# Nanobody mutations against a Crossiella I36 peptidase inhibitor

The target was a peptidase inhibitor family I36 protein from Crossiella.

Target sequence: MTALIGSTLAGSALTGTAAAAPNSPCPHSGALCLWDQENYQGNPFNVRALDPAVGTCVDLFDHRWGEGRAKSGFNNGARTASLFTSRSCTGRPYPIDSGSGHPSIPIKSNSVYVY

Starting nanobody, numbered sequentially like the target: DVQLVESGGGLVNPGGSLRLSCAASGRTVSTLDTGWFRQAPGKEREFVVAIDWRGAIIDAVSLEGRFTISRDNAKNTVYLQINSLRPEDTAVYYCASREPGEYRPNWEASNLEYWGQGTLVTVSS

Computed backbone of the complex, before any changes:
């Protein structure tokens, strides 16, 4: 009689959005959470794309989060987010995979591509 | 001159849903950064969620999947869908916007240039 729950199979909930870990420091489903101190401490900046199928480049400098202000991050989204030292999401990516936390981000980021 | 008009507030039961609208005139919403703020009785106005002109969504409070911002450029309107309403969501909800630009201040009420008059959401207890 778990057919209703078997609708959880509705694995729909499972397949598309397995991003949010129950004990993650990032409570924002679908978002990349950034903090201005290491170990998920300090002021947060939580960002995701309006259209997660396409994603968007976030100019961190424009939001006062450039110049390497992001010191830690946790990706609660379904797809890899990438930080860049440029403001245009160009150059060598620093990836933060889905469900992954980076307690120390060593690059001087000025943009991030999020989904 | 940018004008913002909120609508969609009202009295709802706990667990209910509302969609708030912020209709803009004077500028295309896709050329502004737009956010939702709320002010509960006796409290300071707090940042809820915003969308910048490039389509980045910035979340300031835990949404638990309950708050969804969207933008319809054809109707020049920004929406806030609020699901699973709780009594603590009772507040006047404001739409506010600002010109995008280099090194803009953080999302605090004092840093927004254009404001609507607000729409009241009351969640019965």
């Amino acid at each position: 009689m778990t057919a209703l729950i078997g609708s959880t199979l509705a694995g729909s909930a499972l397949t598309g959005t397995a991003a949010a870990a129950p004990n993650s420091p990032c409570p924002h489903s679908g978002a990349l959470c950034l903090w201005d101190q290491e170990n998920y401490q300090g002021n947060p900046f939580n960002v995701r794309a309006l259209d997660p199928a396409v994603g968007t480049c976030v100019d961190l400098f424009d939001h006062r989060w450039g110049e390497g202000r992001a010191k830690s991050g946790f990706n609660n989204g379904a797809r890899t987010a990438s930080l860049f030292t440029s403001r245009s999401c160009t150059g060598r990516p620093y990836p933060i995979d889905s469900g992954s936390g980076h307690p120390s981000i060593p690059i001087k980021s000025n943009s991030v591509y999020v989904y | 001159d940018v004008q913002l008009v909120e609508s969609g507030g009202g009295l709802v039961n706990p667990g209910g849903s509302l969609r708030l609208s912020c209709a803009a005139s004077g500028r295309t919403v896709s050329t502004l950064d737009t956010g939702w703020f709320r002010q509960a009785p006796g409290k300071e106005r707090e940042f809820v969620v915003a969308i910048d002109w490039r389509g980045a969504i910035i979340d300031a409070v835990s949404l638990e999947g309950r708050f969804t911002i969207s933008r319809d450029n054809a109707k020049n309107t920004v929406y806030l869908q609020i699901n699973s309403l709780r009594p603590e969501d009772t507040a006047v909800y404001y739409c506010a916007s600002r010109e995008p630009g280099e090194y803009r201040p953080n999302w605090e009420a004092s840093n927004l240039e254009y404001w609507g008059q607000g729409t009241l959401v009351t969640v019965s207890s």

All structures and binding outcomes here were computed, not measured.

## 1. A56Q and D59S

The first round changed the binder's CDR2. A56 had packed against target V58, while D59 had rested on target H28, hydrogen-bonded to N46 through its backbone and formed a salt bridge with R48. The modelled interaction became much weaker, and the starting design was kept. No reliable binding mode emerged. Crowding by glutamine or loss of the aspartate's charge could have been responsible.

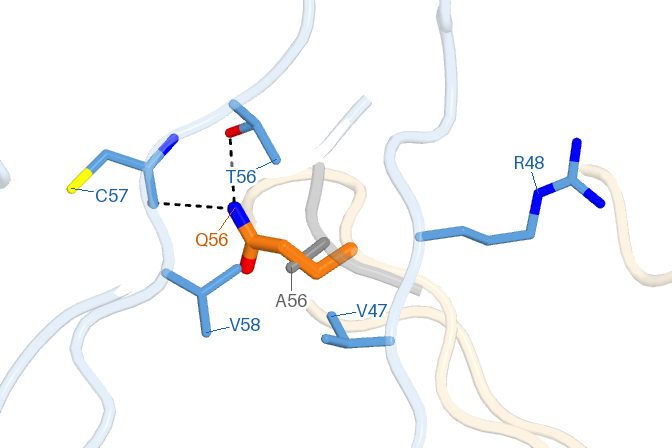
A56Q near target V47, R48 and V58, with the old side chain in gray, the new one in orange and target residues in blue. In every panel, a dashed line is a polar contact in that particular model; the text follows the consensus of the predictions, so the two can differ.

## 2. A56I

Binder A56, whose methyl group lay against target V58, became isoleucine. This was expected to hurt severely and was discarded. The nanobody could not be placed with confidence. Isoleucine would ordinarily suit a valine neighbour, so the likely problem was too little room for a larger, branched side chain.

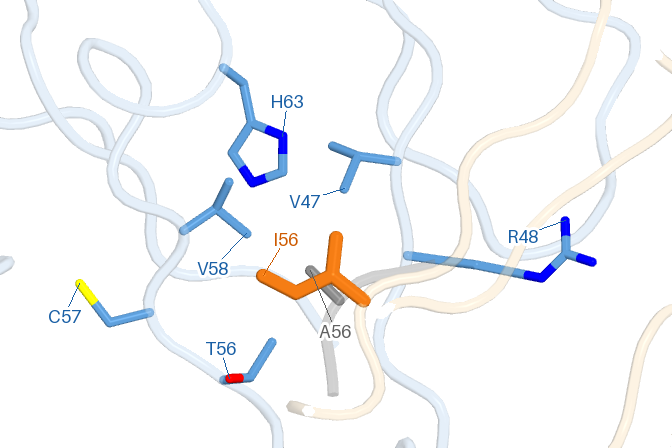
A56I with target V47, R48, V58 and H63.

## 3. I57M

In CDR2, binder I57 had paired its backbone with target R48 and packed against R48, A49 and L50. With methionine there, the modelled interaction weakened sharply, so isoleucine stayed. The prediction gave no dependable complex. Both residues are hydrophobic, which suggested that shape mattered: β-branched isoleucine favors an extended backbone and is less flexible than methionine.

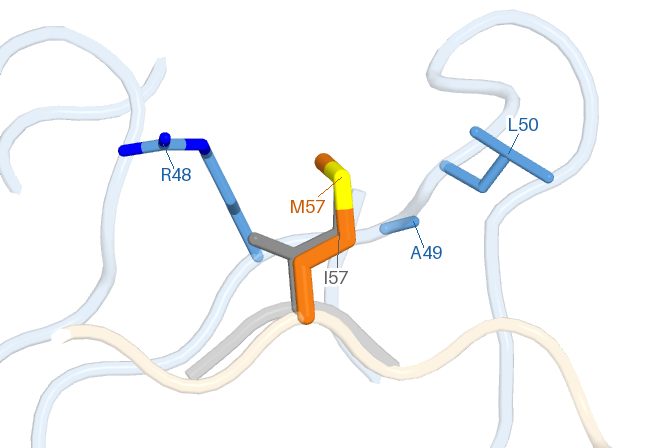
I57M beside target R48, A49 and L50.

## 4. Y103W

Tryptophan replaced binder Y103, a CDR3 residue lying against target F61 and R64. The mutation was expected to hurt and was not kept. W103 still touched F61 but no longer R64. Binder R98 gained a hydrogen bond to target H63 and binder G101 one to D62, while binder R104 lost its backbone pairing with D62. The larger ring probably resettled the loop less favorably.

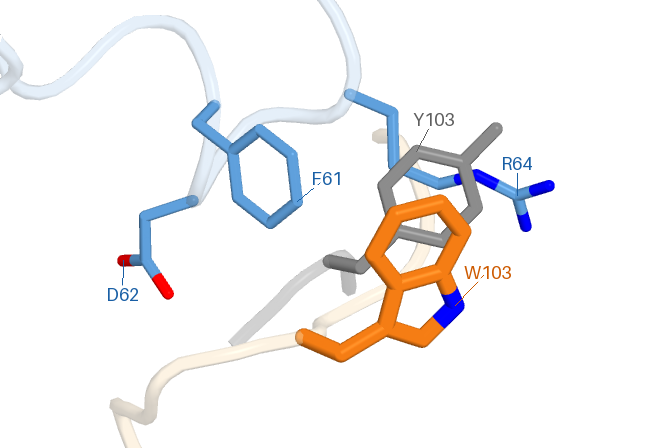
Y103W with target F61, D62 and R64.

## 5. I57F and R104G

Binder I57 had lain along target R48 to L50, and binder R104 had shared a backbone hydrogen bond with target D62. Mutating both left the modelled interaction far weaker, and the starting design remained in place. No credible arrangement was found. Phenylalanine may have fitted poorly where isoleucine sat, and glycine may have loosened CDR3, but their effects could not be separated.

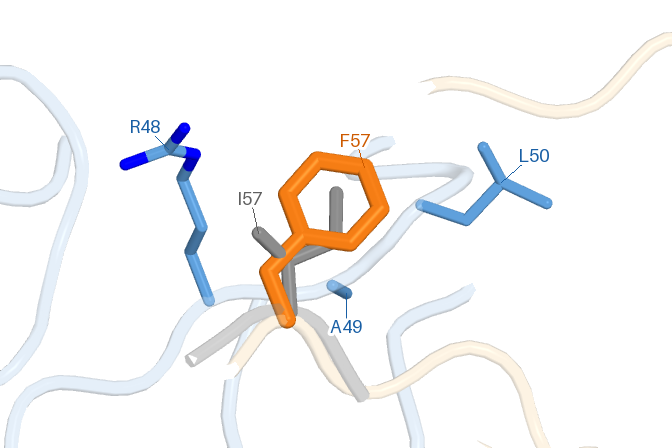
I57F near target R48, A49 and L50.

## 6. D59L and P105E

Binder D59 had contacted target H28, N46 and R48, whereas P105 in CDR3 had only grazed target R64. The pair was expected to make little difference and was not adopted. L59 kept the backbone bonds to N46 and packed on H28 and N46, but the R48 salt bridge disappeared, as did a hydrogen bond from binder V61 to H28. E105 packed against R64 and formed a salt bridge with it, which may have offset those losses.

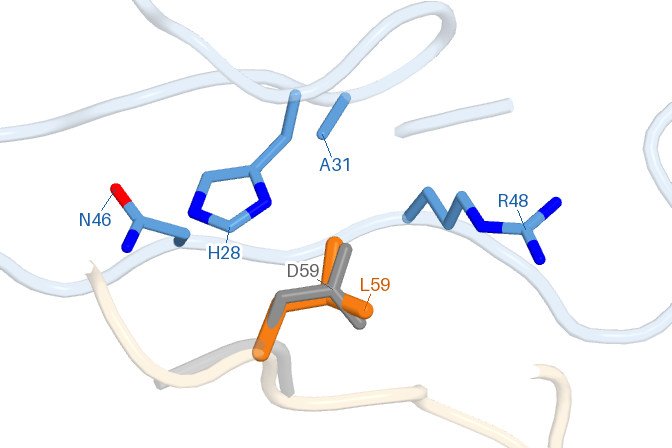
D59L among target H28, A31, N46 and R48.

## 7. G55S and N111A

Binder G55 in CDR2 had made a backbone hydrogen bond with target L50, and N111 in CDR3 had no lasting target contact. The modelled interaction grew stronger, and this became the best design so far. S55 preserved the backbone bond and added packing against L50, while A111 stayed out of contact. A small side chain that added surface and restrained the backbone was a plausible explanation, although an indirect effect of N111A could not be excluded.

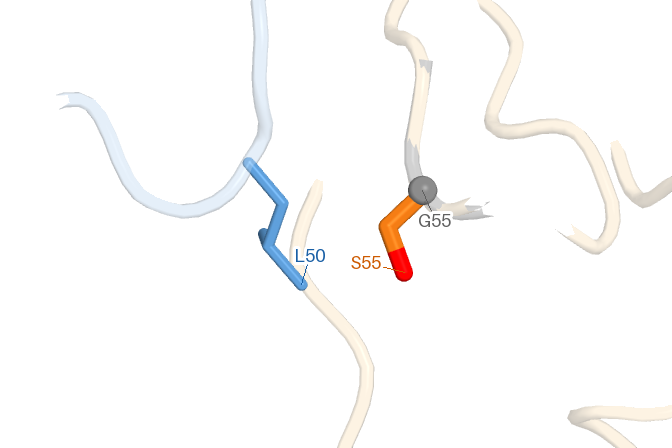
G55S next to target L50.

## 8. R54W

Binder R54 in CDR2, whose backbone had hydrogen-bonded to target T56, became tryptophan. Relative to the round 7 design, this was expected to hurt badly, and it was dropped. The model yielded no trustworthy complex. A backbone bond alone did not explain the sensitivity, but arginine's charge or reach may have mattered.

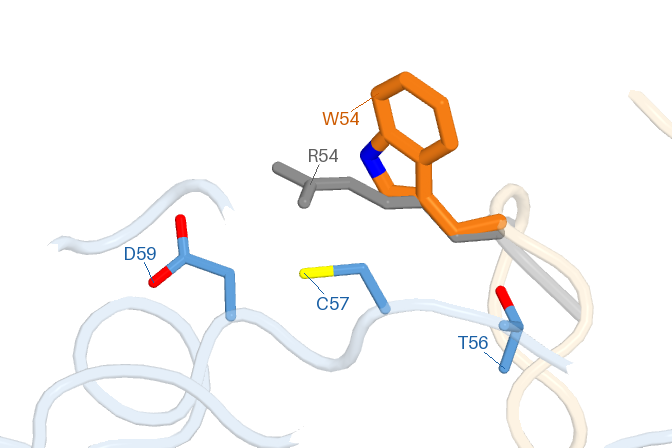
R54W near target T56, C57 and D59.

## 9. I57G

This round removed the side chain of binder I57, which in the best design so far packed against target R48 and L50. A large weakening of the modelled interaction followed, and isoleucine was retained. G57 still made the backbone bond to R48, but the packing was gone. Together with the methionine result, this suggested that the site needed a well-fitted side chain as well as backbone pairing.

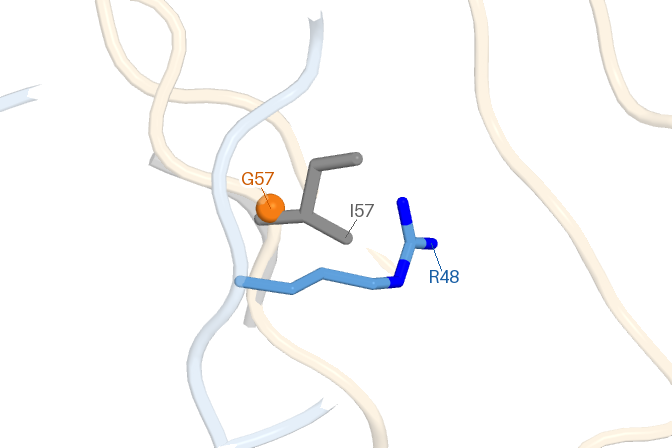
I57G beside target R48, with the old binder laid onto the new pose.

## 10. D33N and N106W

Binder D33 in CDR1 had made no steady contact, and N106 in CDR3 had only brushed target H63, R64, W65 and R69. These mutations were expected to help, and both were carried forward. The nanobody shifted: N33 hydrogen-bonded to target D62, and W106 both packed against and hydrogen-bonded to target H63. Binder R98 gained a salt bridge and a hydrogen bond to D62, although the acidic binder D52 also came near it.

Removing a negative charge probably eased the approach to D62, and tryptophan offered H63 a broad ring surface. Neither mutation was tested alone.

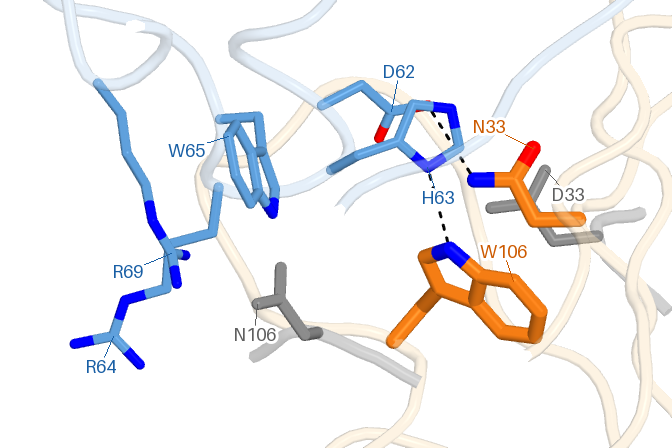
N106W and D33N with target D62, H63, R64, W65 and R69.

## 11. I58P and D59G

In CDR2, binder I58 had packed on target F45, and D59 had bonded to the adjacent N46 and to R48. The modelled interaction was far weaker than for the round 10 design, which was kept. No convincing binding mode remained. Proline lacks a backbone NH and glycine is very flexible, so the pair may have disrupted the segment running along the target's strand.

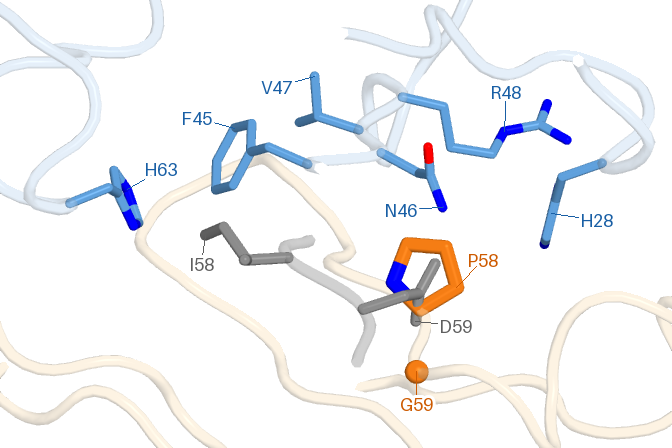
D59G and I58P near target H28, F45, N46 and R48.

## 12. W53Y and G101E

Binder W53 in CDR2 had only skimmed target D62, while G101 in CDR3 had hydrogen-bonded to it through the backbone. The combination was expected to hurt and was set aside. The nanobody moved, and neither new residue held a steady contact. Binder E102 gained a salt bridge to target R87 and binder W107 packed on H63, but binder N33 lost its bond to D62 and binder A56 left V58. Repulsion between E101 and D62 was one possible cause.

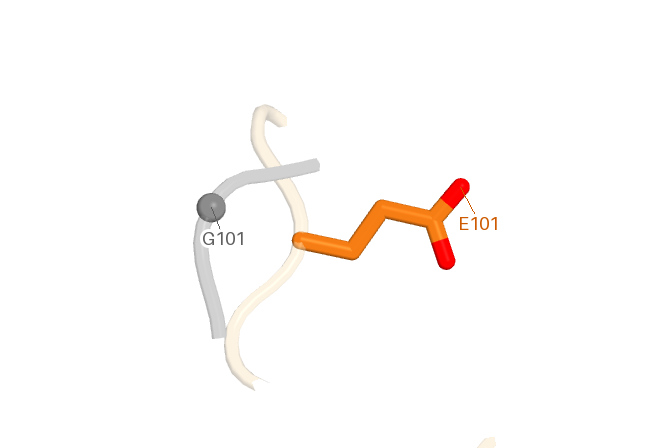
G101E, with the old binder laid onto the new pose and no target residue close enough to draw.

## 13. A56N and Y103V

Binder A56 had sat against target V58, and binder Y103 had packed on F61 and R64 and hydrogen-bonded to the R64 backbone. The modelled interaction weakened greatly, leaving the round 10 design as the best so far. The complex could not be predicted reliably. Asparagine may have crowded position 56, as inferred for the other larger residues, while valine lacked tyrosine's ring and hydroxyl.

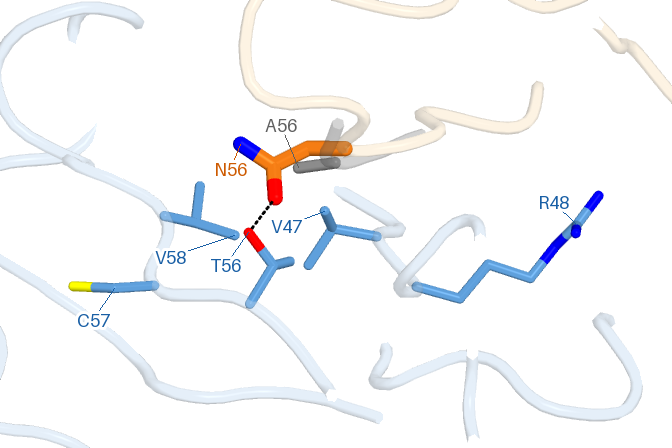
A56N with target V47, R48, T56, C57 and V58.

## 14. W107S

Binder W107 in CDR3, which had packed against target F45 and W65, was reduced to serine. This was expected to help, and the variant became the best design so far. S107 made no steady target contact, so the contacts did not explain the gain. Removing a bulky ring beside binder W106 may have let the loop settle more comfortably.

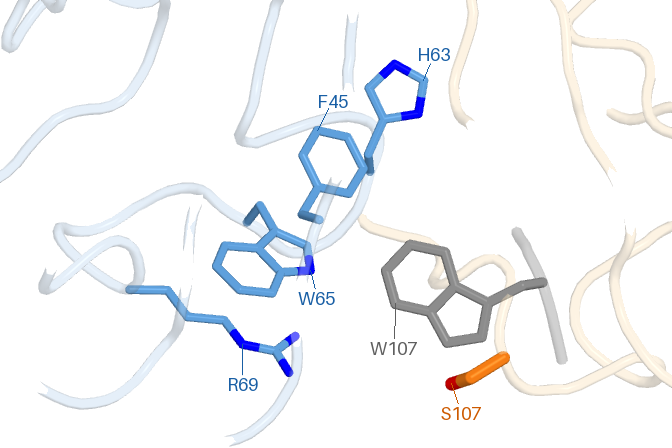
W107S near target F45, H63, W65 and R69.

## 15. N33D and W106L

Binder N33 had hydrogen-bonded to target D62, and W106 had packed on and bonded to target H63. Compared with the round 14 design, the modelled interaction was weaker, and both mutations were rejected. D33 placed a negative charge near D62, and L106 kept the H63 packing without the hydrogen bond. Binder R98 lost its bond to the D62 backbone, and binder Y103 traded packing on R64 for D62. Both charge repulsion and lost hydrogen bonding probably contributed.

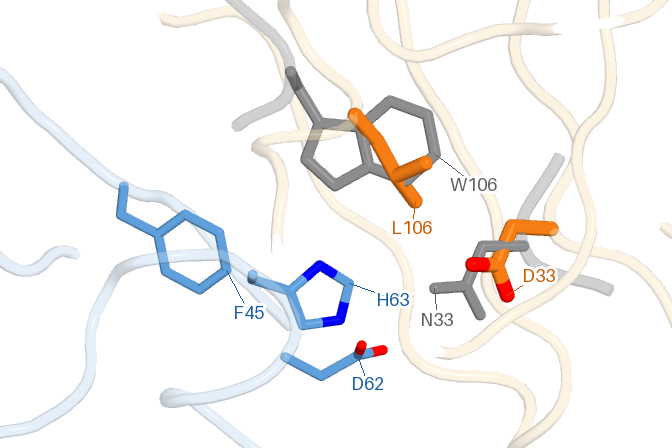
W106L and N33D with target F45, D62 and H63.

## 16. R98E and E102D

In CDR3, binder R98 had formed a salt bridge with target D62 and bonded to its backbone, whereas E102 had scarcely touched it. The mutations were expected to hurt and went no further. Neither new residue engaged the target steadily. Binder R104 also lost its bond to D62, and binder W106 and V61 lost their packing on target H63 and P44, respectively. Charge reversal at position 98 was the likelier cause, though it was not isolated.

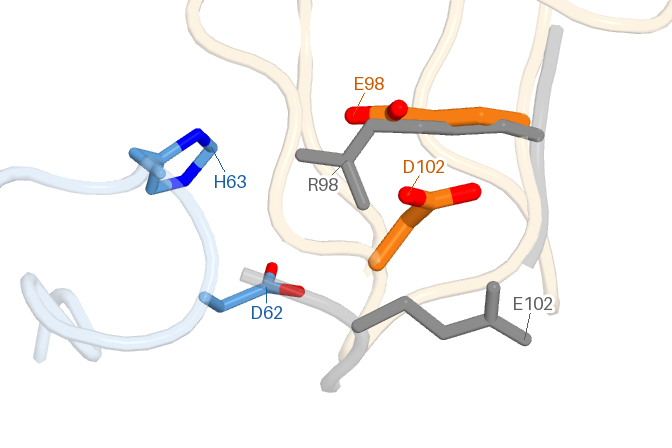
R98E and E102D near target D62 and H63.

## 17. D59T and P100N

Binder D59 had contacted target H28, N46 and R48, and P100 in CDR3 had lightly touched target D62. The pair weakened the modelled interaction, so the round 14 design stood. T59 retained the backbone bonds to N46 but lost the H28 packing and R48 salt bridge. N100 remained marginal, and binder W106 stopped packing on H63. Unlike in round 6, no new salt bridge appeared to compensate, and losing proline may also have loosened CDR3.

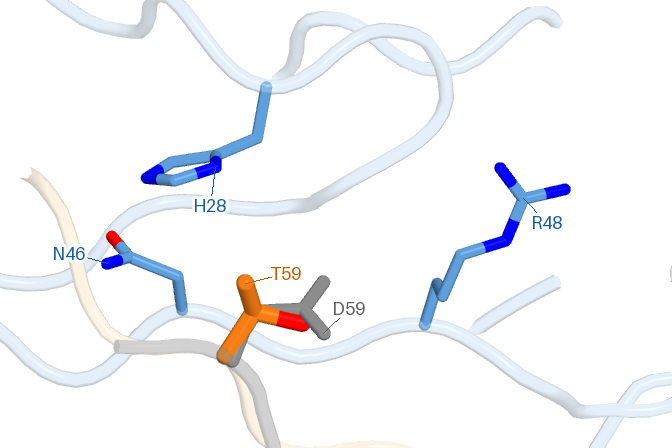
D59T beside target H28, N46 and R48.

## 18. D52R and R54K

Binder D52 in CDR2 had packed against and hydrogen-bonded to target H63, despite lying near the like-charged D62. Binder R54 had bonded through its backbone to target T56. A large loss was expected from these mutations, and neither was kept. No reliable complex was obtained. Arginine could have complemented D62, but may have been too long to preserve the H63 contact, and lysine may have been an imperfect substitute at position 54.

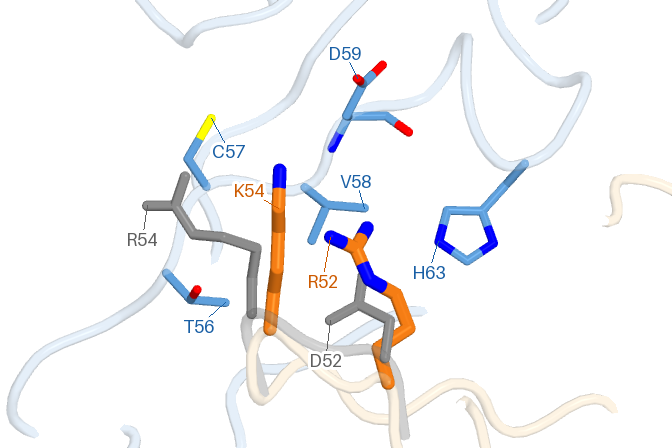
D52R and R54K with target T56, V58, D59 and H63.

## 19. P100L

Leucine replaced binder P100, which had only a glancing contact with target D62. The modelled interaction became much weaker, and proline stayed. L100 held no steady contact, and binder N33 and R104 both lost their hydrogen bonds to D62. New contacts from binder R54 to target C57 and binder Y103 to D62 did not make up the difference. Proline probably served to hold CDR3 in shape, consistent with round 17.

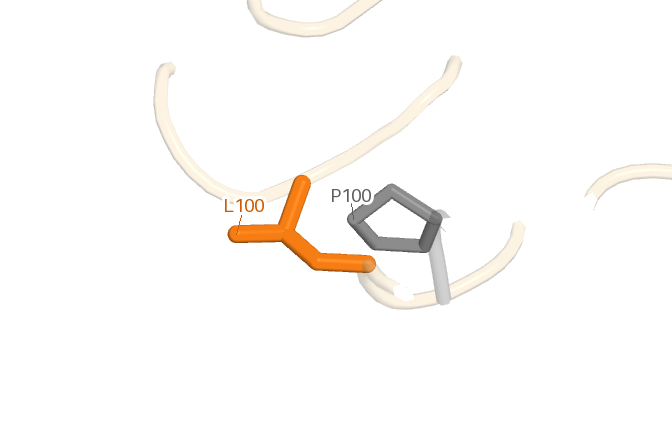
P100L, with the old binder laid onto the new pose and no target residue near enough to show.

## Final design and the target's preferences

The best design overall came from round 14 and carried D33N, G55S, N106W, W107S and N111A. Its interface was predicted with confidence, and its modelled interaction was much stronger than that of the starting nanobody.

Final sequence: DVQLVESGGGLVNPGGSLRLSCAASGRTVSTLNTGWFRQAPGKEREFVVAIDWRSAIIDAVSLEGRFTISRDNAKNTVYLQINSLRPEDTAVYYCASREPGEYRPWSEASALEYWGQGTLVTVSS

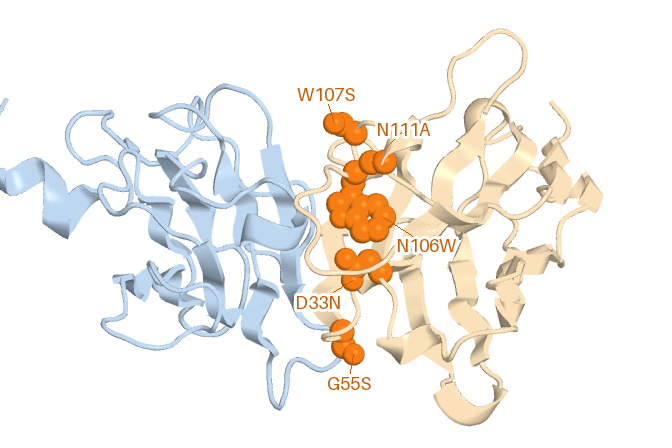
The final complex, with the target in pale blue, the binder in pale orange and side chains that differ from the start as orange spheres.

The predictions favored a CDR2 that ran along target F45 to L50, with backbone bonds from binder positions 55, 57 and 59. They favored small residues at 55 and 56, isoleucine at 57, and retaining R54 and the packing of I58 on target F45. Binder D59 complemented target R48, although leucine was tolerated there when accompanied by P105E.

Around target D62 and H63, the preferred binder offered neutral N33 and positive R98 to the aspartate, and D52 and W106 to the histidine. Binder G101 and R104 supplied backbone bonds to D62, P100 probably shaped the loop, and Y103 covered target F61 and R64. Serine was preferred to tryptophan at 107, even though it gave up contacts.

The predictions argued against enlarging binder position 56, replacing I57 or P100, and putting tryptophan at 54 or 103. Acidic residues at binder 33, 98 and 101, near target D62, also appeared best avoided, though each was tested only alongside another mutation.